# Fitting a helical minibinder to a DUF4304 surface

How can a small helical protein cover greasy side chains while satisfying the polar groups around them? This site on a DUF4304 domain-containing protein from Bacteroidota posed that problem, with isoleucine, proline and tryptophan lying among amides, acids and bases. Every structure and binding effect described here was computed rather than measured.

Target sequence: MENTRQPTPRELITTSITETLLEPLIQSGFTFSKSSLTFKRNSGDFTQNITFQLNRYNETGISAEFRTIWSITSKAYSKWYKVKYGTKPLNDHIFTEPDWNIENWEFPVINNKQEYHFQIIEETQRPEVLTILKNNILNIGILTLNHFSNWENAANNLLSKNSDHHKASDFFQLAGNPEKSLQALQKGLDYWKQHPKASNPEDLDEIHKRLF

Starting binder, 64 residues: MEEDDFTFDLSTLEEDFEELKELFEALSEEFRSMPDEDEEEKEMWREFLREFFEDIEELEEELE

Predicted starting complex, target first:
Amino acid sequence: MENTRQPTPRELITTSITETLLEPLIQSGFTFSKSSLTFKRNSGDFTQNITFQLNRYNETGISAEFRTIWSITSKAYSKWYKVKYGTKPLNDHIFTEPDWNIENWEFPVINNKQEYHFQIIEETQRPEVLTILKNNILNIGILTLNHFSNWENAANNLLSKNSDHHKASDFFQLAGNPEKSLQALQKGLDYWKQHPKASNPEDLDEIHKRLF
Amino acid sequence: MEEDDFTFDLSTLEEDFEELKELFEALSEEFRSMPDEDEEEKEMWREFLREFFEDIEELEEELE
């Protein structure tokens, strides 16, 4: 007797998410949208998001591969920005990383090969892959979201990557630290002077607006 | 498994689409801020962003 229909990659992944992750994440205060494959939770001034991104080249019966994207947004930032500068910000993202950039994040090792995504098409490997994913989310990802749902920590994260110094400056203002806010702008100005080929014209322009 | 149990709410789908676009723009901003010295990581990001952009375009066509 043959199995009459194989699930599509989206069906298989959605089922796996709901069976493995839905209950523990709801217990942590998340809600889930099947249309965007996103878990969302409010934490003070911050909205925490876990988005499942499916591989575009998935094919029924052949591949059901995905990655996770971790982000924090804040309406408080948008409101503060409008009061401070009279316009809305480019975006209200406080923290945004694909899972391979999350510290300590683990990907499966399949047939002695390190992977950088989650593949669940093979029924025999699926439970192990989903266990790794579940442990990552509950023990690493949520802690990361909680850590960066903090203005000063989010600002320091941007500075450690030498990215968006103007935004780090704004986050220090929201944290009540105008001294570190000014230092972030100065660091960004110095950094881009020393890296002219790597110049980020949006960050540099926004730094100038805040300093001058 | 009943496929018709998925009810698409157009207002929810449009909100989810706008959130996905904002996520893509935020990831793109991070990529543009990366130093050129990280060539291997930049190539990984280019592949990731290209795939995401194609997903955004496909979803946009479905909404229109």

The binder met the target with its second and third helices. Each trial mutated the best design so far, called the parent.

## Trial 1: D36->N

The predicted effect of D36->N on binding was neutral. This binder loop residue only grazed the target's K197 and A198, whether as an acid or an amide, so its charge probably mattered little. The parent stayed.

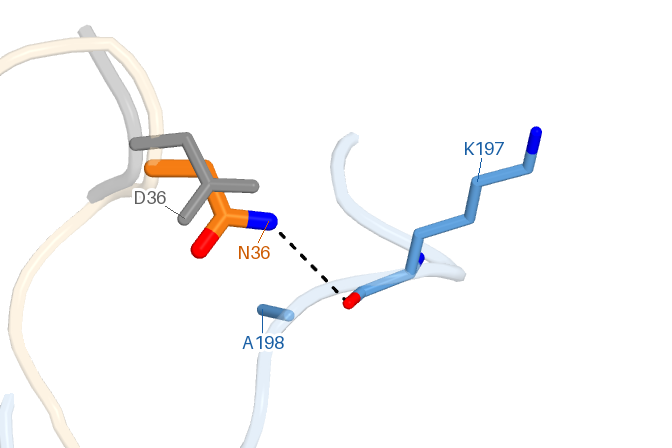
D36->N near target K197 and A198, with the old side chain gray, the new one orange and target residues blue. In every panel, a dashed line is a polar contact in that particular model; the text follows the consensus of the predictions, so the two can differ.

## Trial 2: L13->F

L13->F made predicted binding about the same. On helix 2, leucine had only brushed the target's S35, while phenylalanine packed against it. A small polar serine offers a ring little greasy surface, which may explain the lack of benefit. Leucine remained.

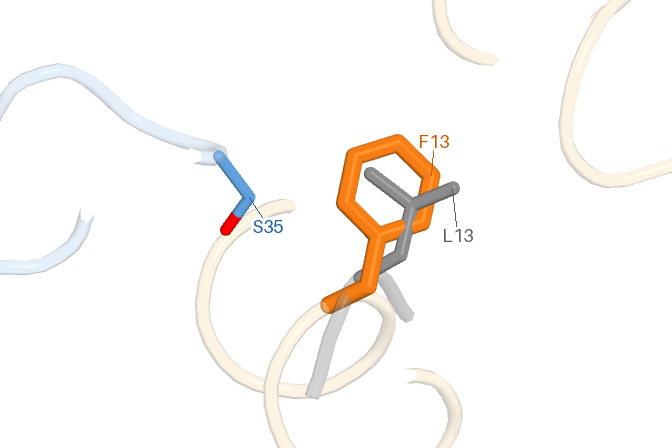
L13->F beside target S35.

## Trial 3: S33->K

With S33->K, interaction with the target was predicted to be favored. The binder's serine on helix 2 had packed on target S163 and hydrogen-bonded to N200. Lysine lay against the target's D164 and N200 and formed a salt bridge with D164. A positive charge plausibly suited this spot, where the binder's acidic E29 and E30 had also been near that aspartate. The variant became the parent.

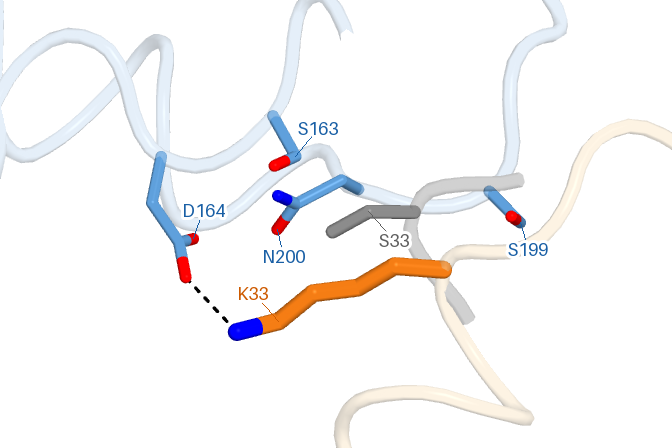
S33->K with target S163, D164, S199 and N200.

## Trial 4: E30->Q + L59->Y

E30->Q + L59->Y appeared to have little effect on modelled binding. On helix 2, E30 had sat near the target's like-charged E97 and D164; glutamine instead hydrogen-bonded to E97 and the T96 backbone. On helix 3, tyrosine packed on and hydrogen-bonded to target S35, which leucine had scarcely reached. Despite the tidier chemistry, neither mutation was kept.

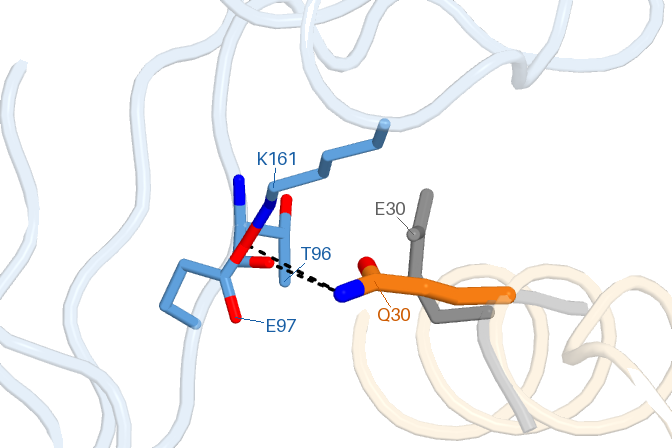
E30->Q with target T96, E97 and K161.

## Trial 5: F52->Y

F52->Y against the parent was a predicted tie. Both rings, projecting from binder helix 3, packed on the target's Q53 and I69. The added hydroxyl seemed tolerated but found no hydrogen-bond partner on the target, and phenylalanine stayed.

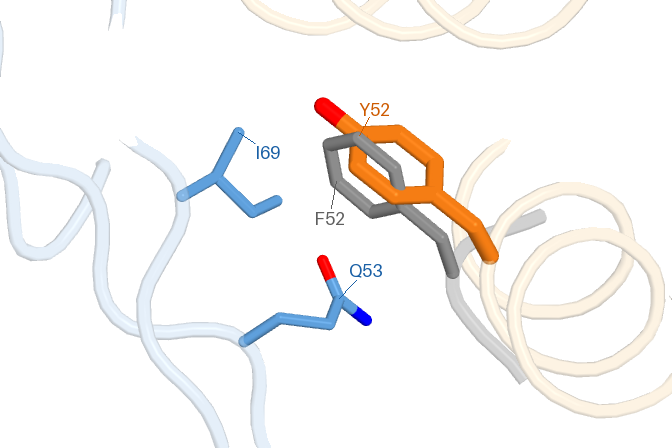
Binder F52->Y against target Q53 and I69.

## Trial 6: A26->G

The computed effect of A26->G was strongly unfavorable. Alanine's methyl group on helix 2 had rested on the target's H93, which glycine hardly reached, and the binder's K33 also lost its packing on target N200. Glycine tends to destabilize helices, so lost packing and a looser backbone may both have contributed. Alanine was retained.

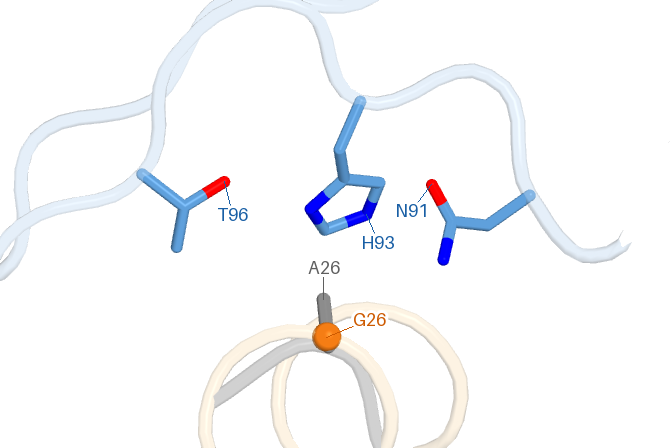
A26->G with target N91, H93 and T96.

## Trial 7: E22->D

E22->D left predicted binding essentially unchanged. Either acid at this helix 2 position only skimmed the target's H93, so shortening the side chain had little contact to disturb. The parent stood.

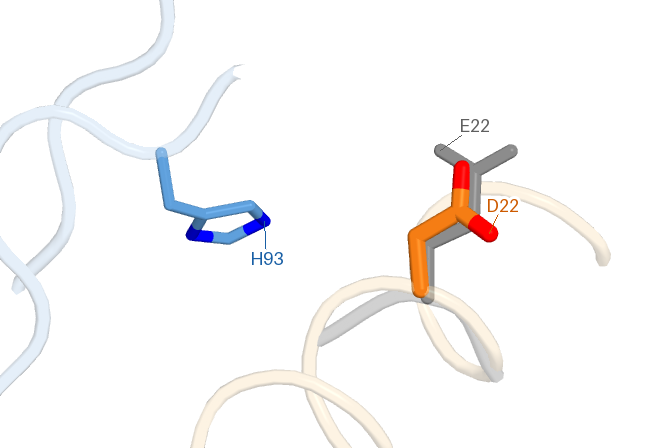
E22->D near target H93.

## Trial 8: L13->M + F48->L

Under L13->M + F48->L, the modelled interaction was favored. Methionine, like leucine before it, made only glancing contact with target S35. On helix 3, L48 kept phenylalanine's packing on the target's Q53, I69 and W100 but gave up P98, while the binder's E41 gained a hydrogen bond to target N101.

A smaller hydrophobe may have let the helix settle better, although neither mutation was tested alone. Both were carried forward.

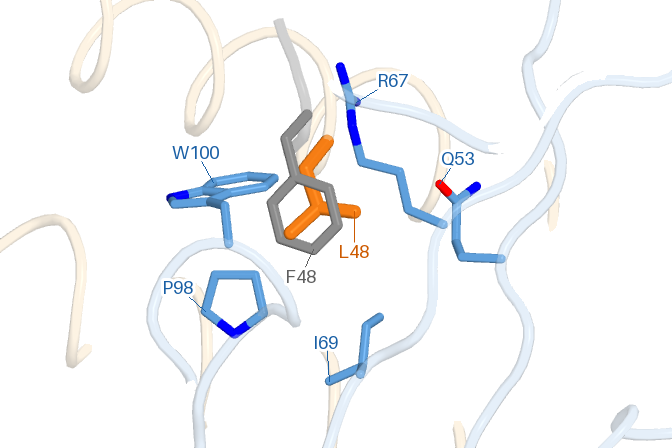
F48->L among target Q53, R67, I69, P98 and W100.

## Trial 9: E47->F + E51->K

E47->F + E51->K appeared to impair predicted binding severely, leaving no reliable placement for the binder. In the parent's helix 3, E47 had formed a salt bridge with target R67, while E51 had hydrogen-bonded to the target's Q53 and N55 and packed on N55 and R56. Removing both acids and adding a positive charge near two arginines was a likely mismatch, though the blame could not be divided. The pair was discarded.

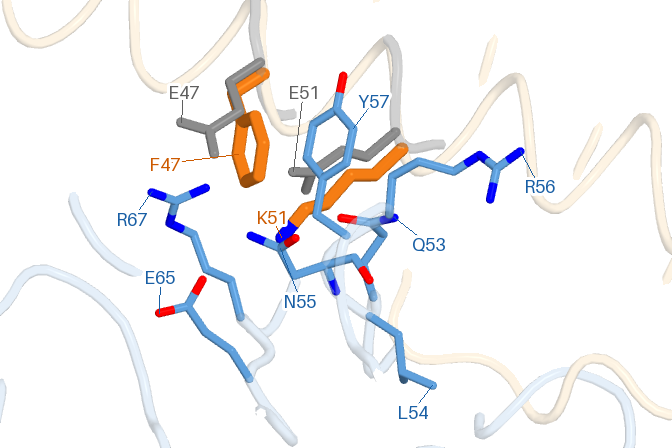
E47->F + E51->K laid onto the parent's pose, with target Q53, N55, R56 and R67.

## Trial 10: D55->Q

Between D55->Q and the parent, the predicted advantage went to the variant. The helix 3 aspartate had barely reached the target's Q53 and L54. Glutamine packed on L54 and hydrogen-bonded to the backbone of target F52 and L54. It is longer than aspartate and can both donate and accept hydrogen bonds, which probably suited this exposed stretch of strand. This became the new parent.

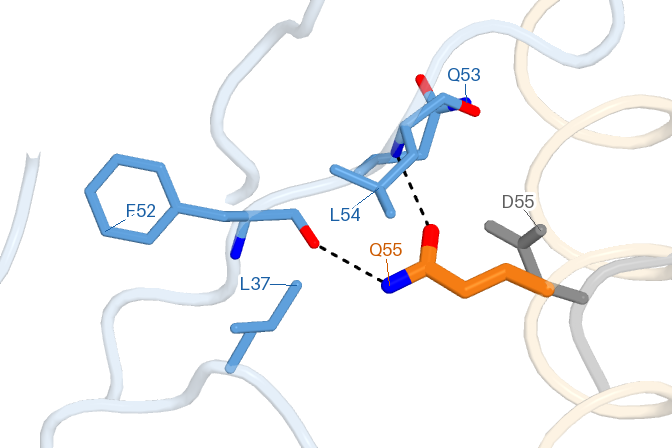
D55->Q with target L37, F52, Q53 and L54.

## Trial 11: E30->Q

On its own, E30->Q was predicted to be neutral. Glutamine again removed a like-charge encounter with target D164 and hydrogen-bonded to the target's E97 and T96 backbone. These contacts did not explain the flat result, and glutamate stayed.

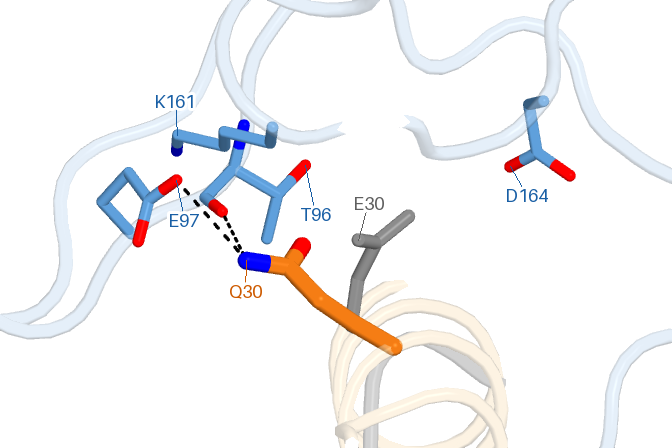
E30->Q with target T96, E97, K161 and D164.

## Trial 12: A26->P + F52->L

A26->P + F52->L made computed binding far weaker. Proline kept alanine's contact with target H93 and added T96, but it lacks the backbone NH that a helix relies on. At binder position 52, leucine held the target's Q53 but lost phenylalanine's packing on T51 and I69. A strained helix, thinner packing or both could have been responsible. Neither mutation was kept.

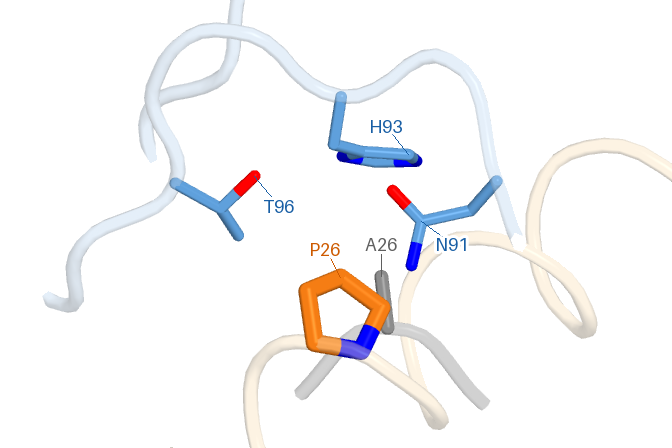
A26->P with target N91, H93 and T96.

## Trial 13: E47->D

With E47->D, the predicted interaction was largely unaffected. The shorter acid lost the salt bridge to target R67 and made no lasting contact in its place, so that bridge seemed dispensable. This hinted that trial 9 owed more to the incoming phenylalanine or the change at binder position 51. The parent remained.

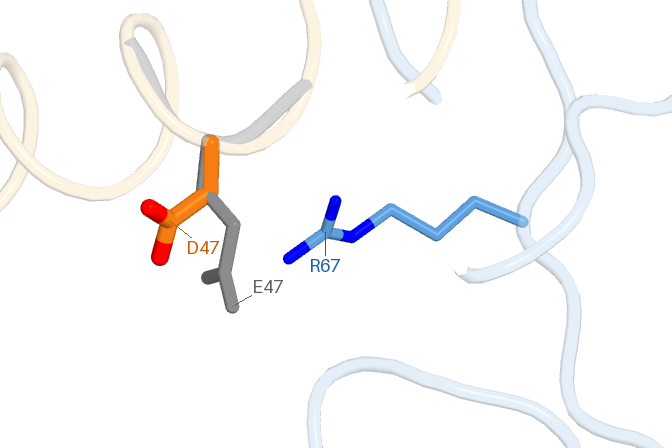
E47->D near target R67.

## Trial 14: E54->N

E54->N appeared to leave modelled binding about level. Asparagine on helix 3 still packed against the target's R56 but lacked glutamate's salt bridge to it. Surface ion pairs compete with water, which may be why the loss cost so little. Glutamate was retained.

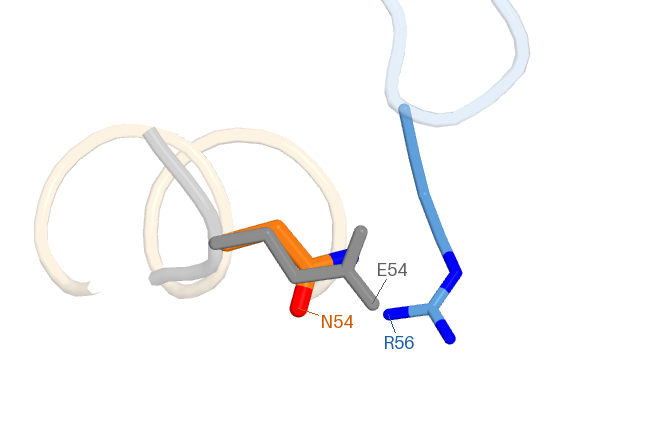
E54->N beside target R56.

## Trial 15: K33->P

K33->P against the parent gave a large predicted advantage to the parent. Lysine had supplied a salt bridge to target D164, packing on D164 and N200, and a backbone hydrogen bond to S199. Proline only brushed N200, and the binder shifted position. Since serine had also lacked the charge, distortion of helix 2 probably added to the damage. Lysine stayed.

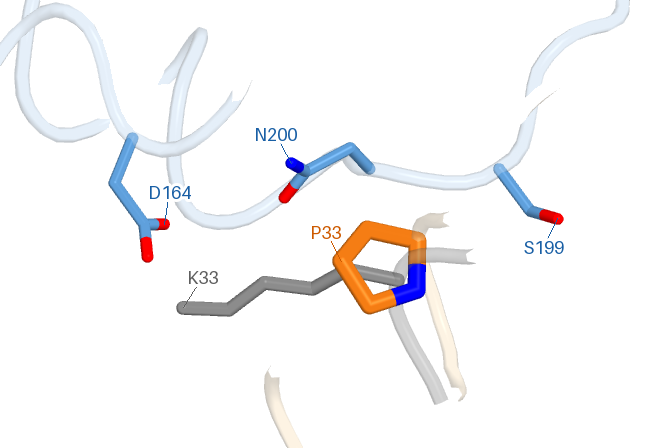
K33->P with target D164, S199 and N200.

## Trial 16: E19->Q + E51->R

The predicted effect of E19->Q + E51->R was strongly unfavorable, and no dependable binding arrangement emerged. On helix 2, E19 had paired with the target's K40. E51 had hydrogen-bonded to target Q53 and N55, packed on N55 and R56, and by now formed a salt bridge with R67. As in trial 9, a positive charge here plausibly opposed the target's arginines, but losing the K40 pairing may also have mattered. Both mutations were dropped.

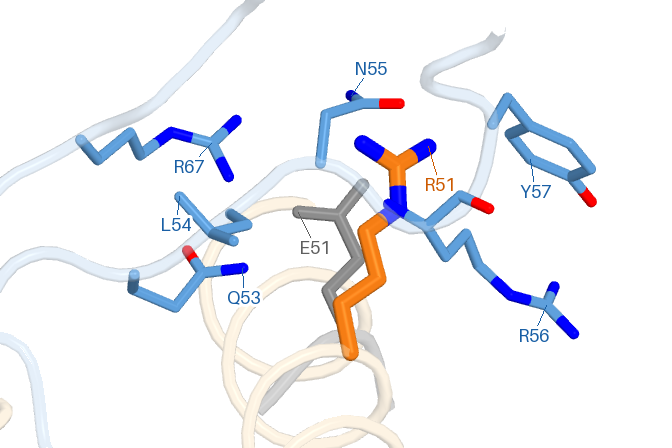
E51->R laid onto the parent's pose, with target Q53, N55, R56 and R67.

## Trial 17: M44->L

M44->L made little difference to predicted binding. Both side chains on helix 3 packed against the target's W100 and Y116, suggesting that this aromatic patch accepted either medium-sized hydrophobe. Methionine stayed.

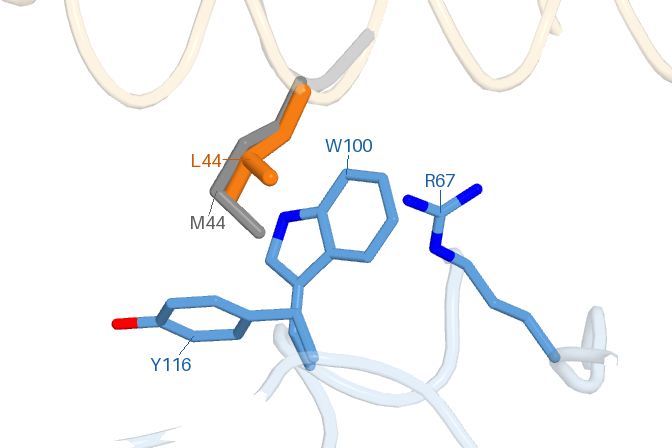
M44->L with target R67, W100 and Y116.

## What this target wants

The best design came from trial 10 and carried L13->M + S33->K + F48->L + D55->Q. It was predicted to bind far better than the start, with a confidently modelled interface.

Final binder: MEEDDFTFDLSTMEEDFEELKELFEALSEEFRKMPDEDEEEKEMWRELLREFFEQIEELEEELE

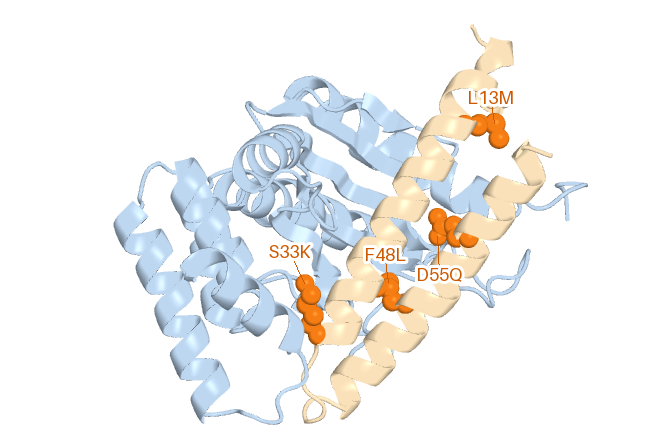
The final complex, with the target pale blue, the binder pale orange and side chains that differ from the start as orange spheres.

The predictions favored a hydrophobic center, with binder L23, L27, L48 and F52 covering target I69, and binder M44, W45 and L48 against target W100. Position 44 accepted methionine or leucine, and position 52 either phenylalanine or tyrosine. Leucine at 48 was favored alongside methionine at 13, while small, helix-friendly alanine suited position 26 against target H93.

Around that center, the clearest predicted gains came from lysine at binder position 33, facing target D164, and glutamine at 55, reaching the target's strand backbone. The models also supported keeping binder E51 near target N55, R56 and R67, and E19 opposite target K40, though neither was mutated alone. Binder D16 hydrogen-bonded to target S33 and S35 but went untested.

The predictions argued against glycine or proline in the contacting part of helix 2, and against a positive charge at binder position 51. Extra contacts from positions 13, 30 and 59 brought no clear computed gain, and the salt bridges from 47 and 54 could each be lost at little predicted cost.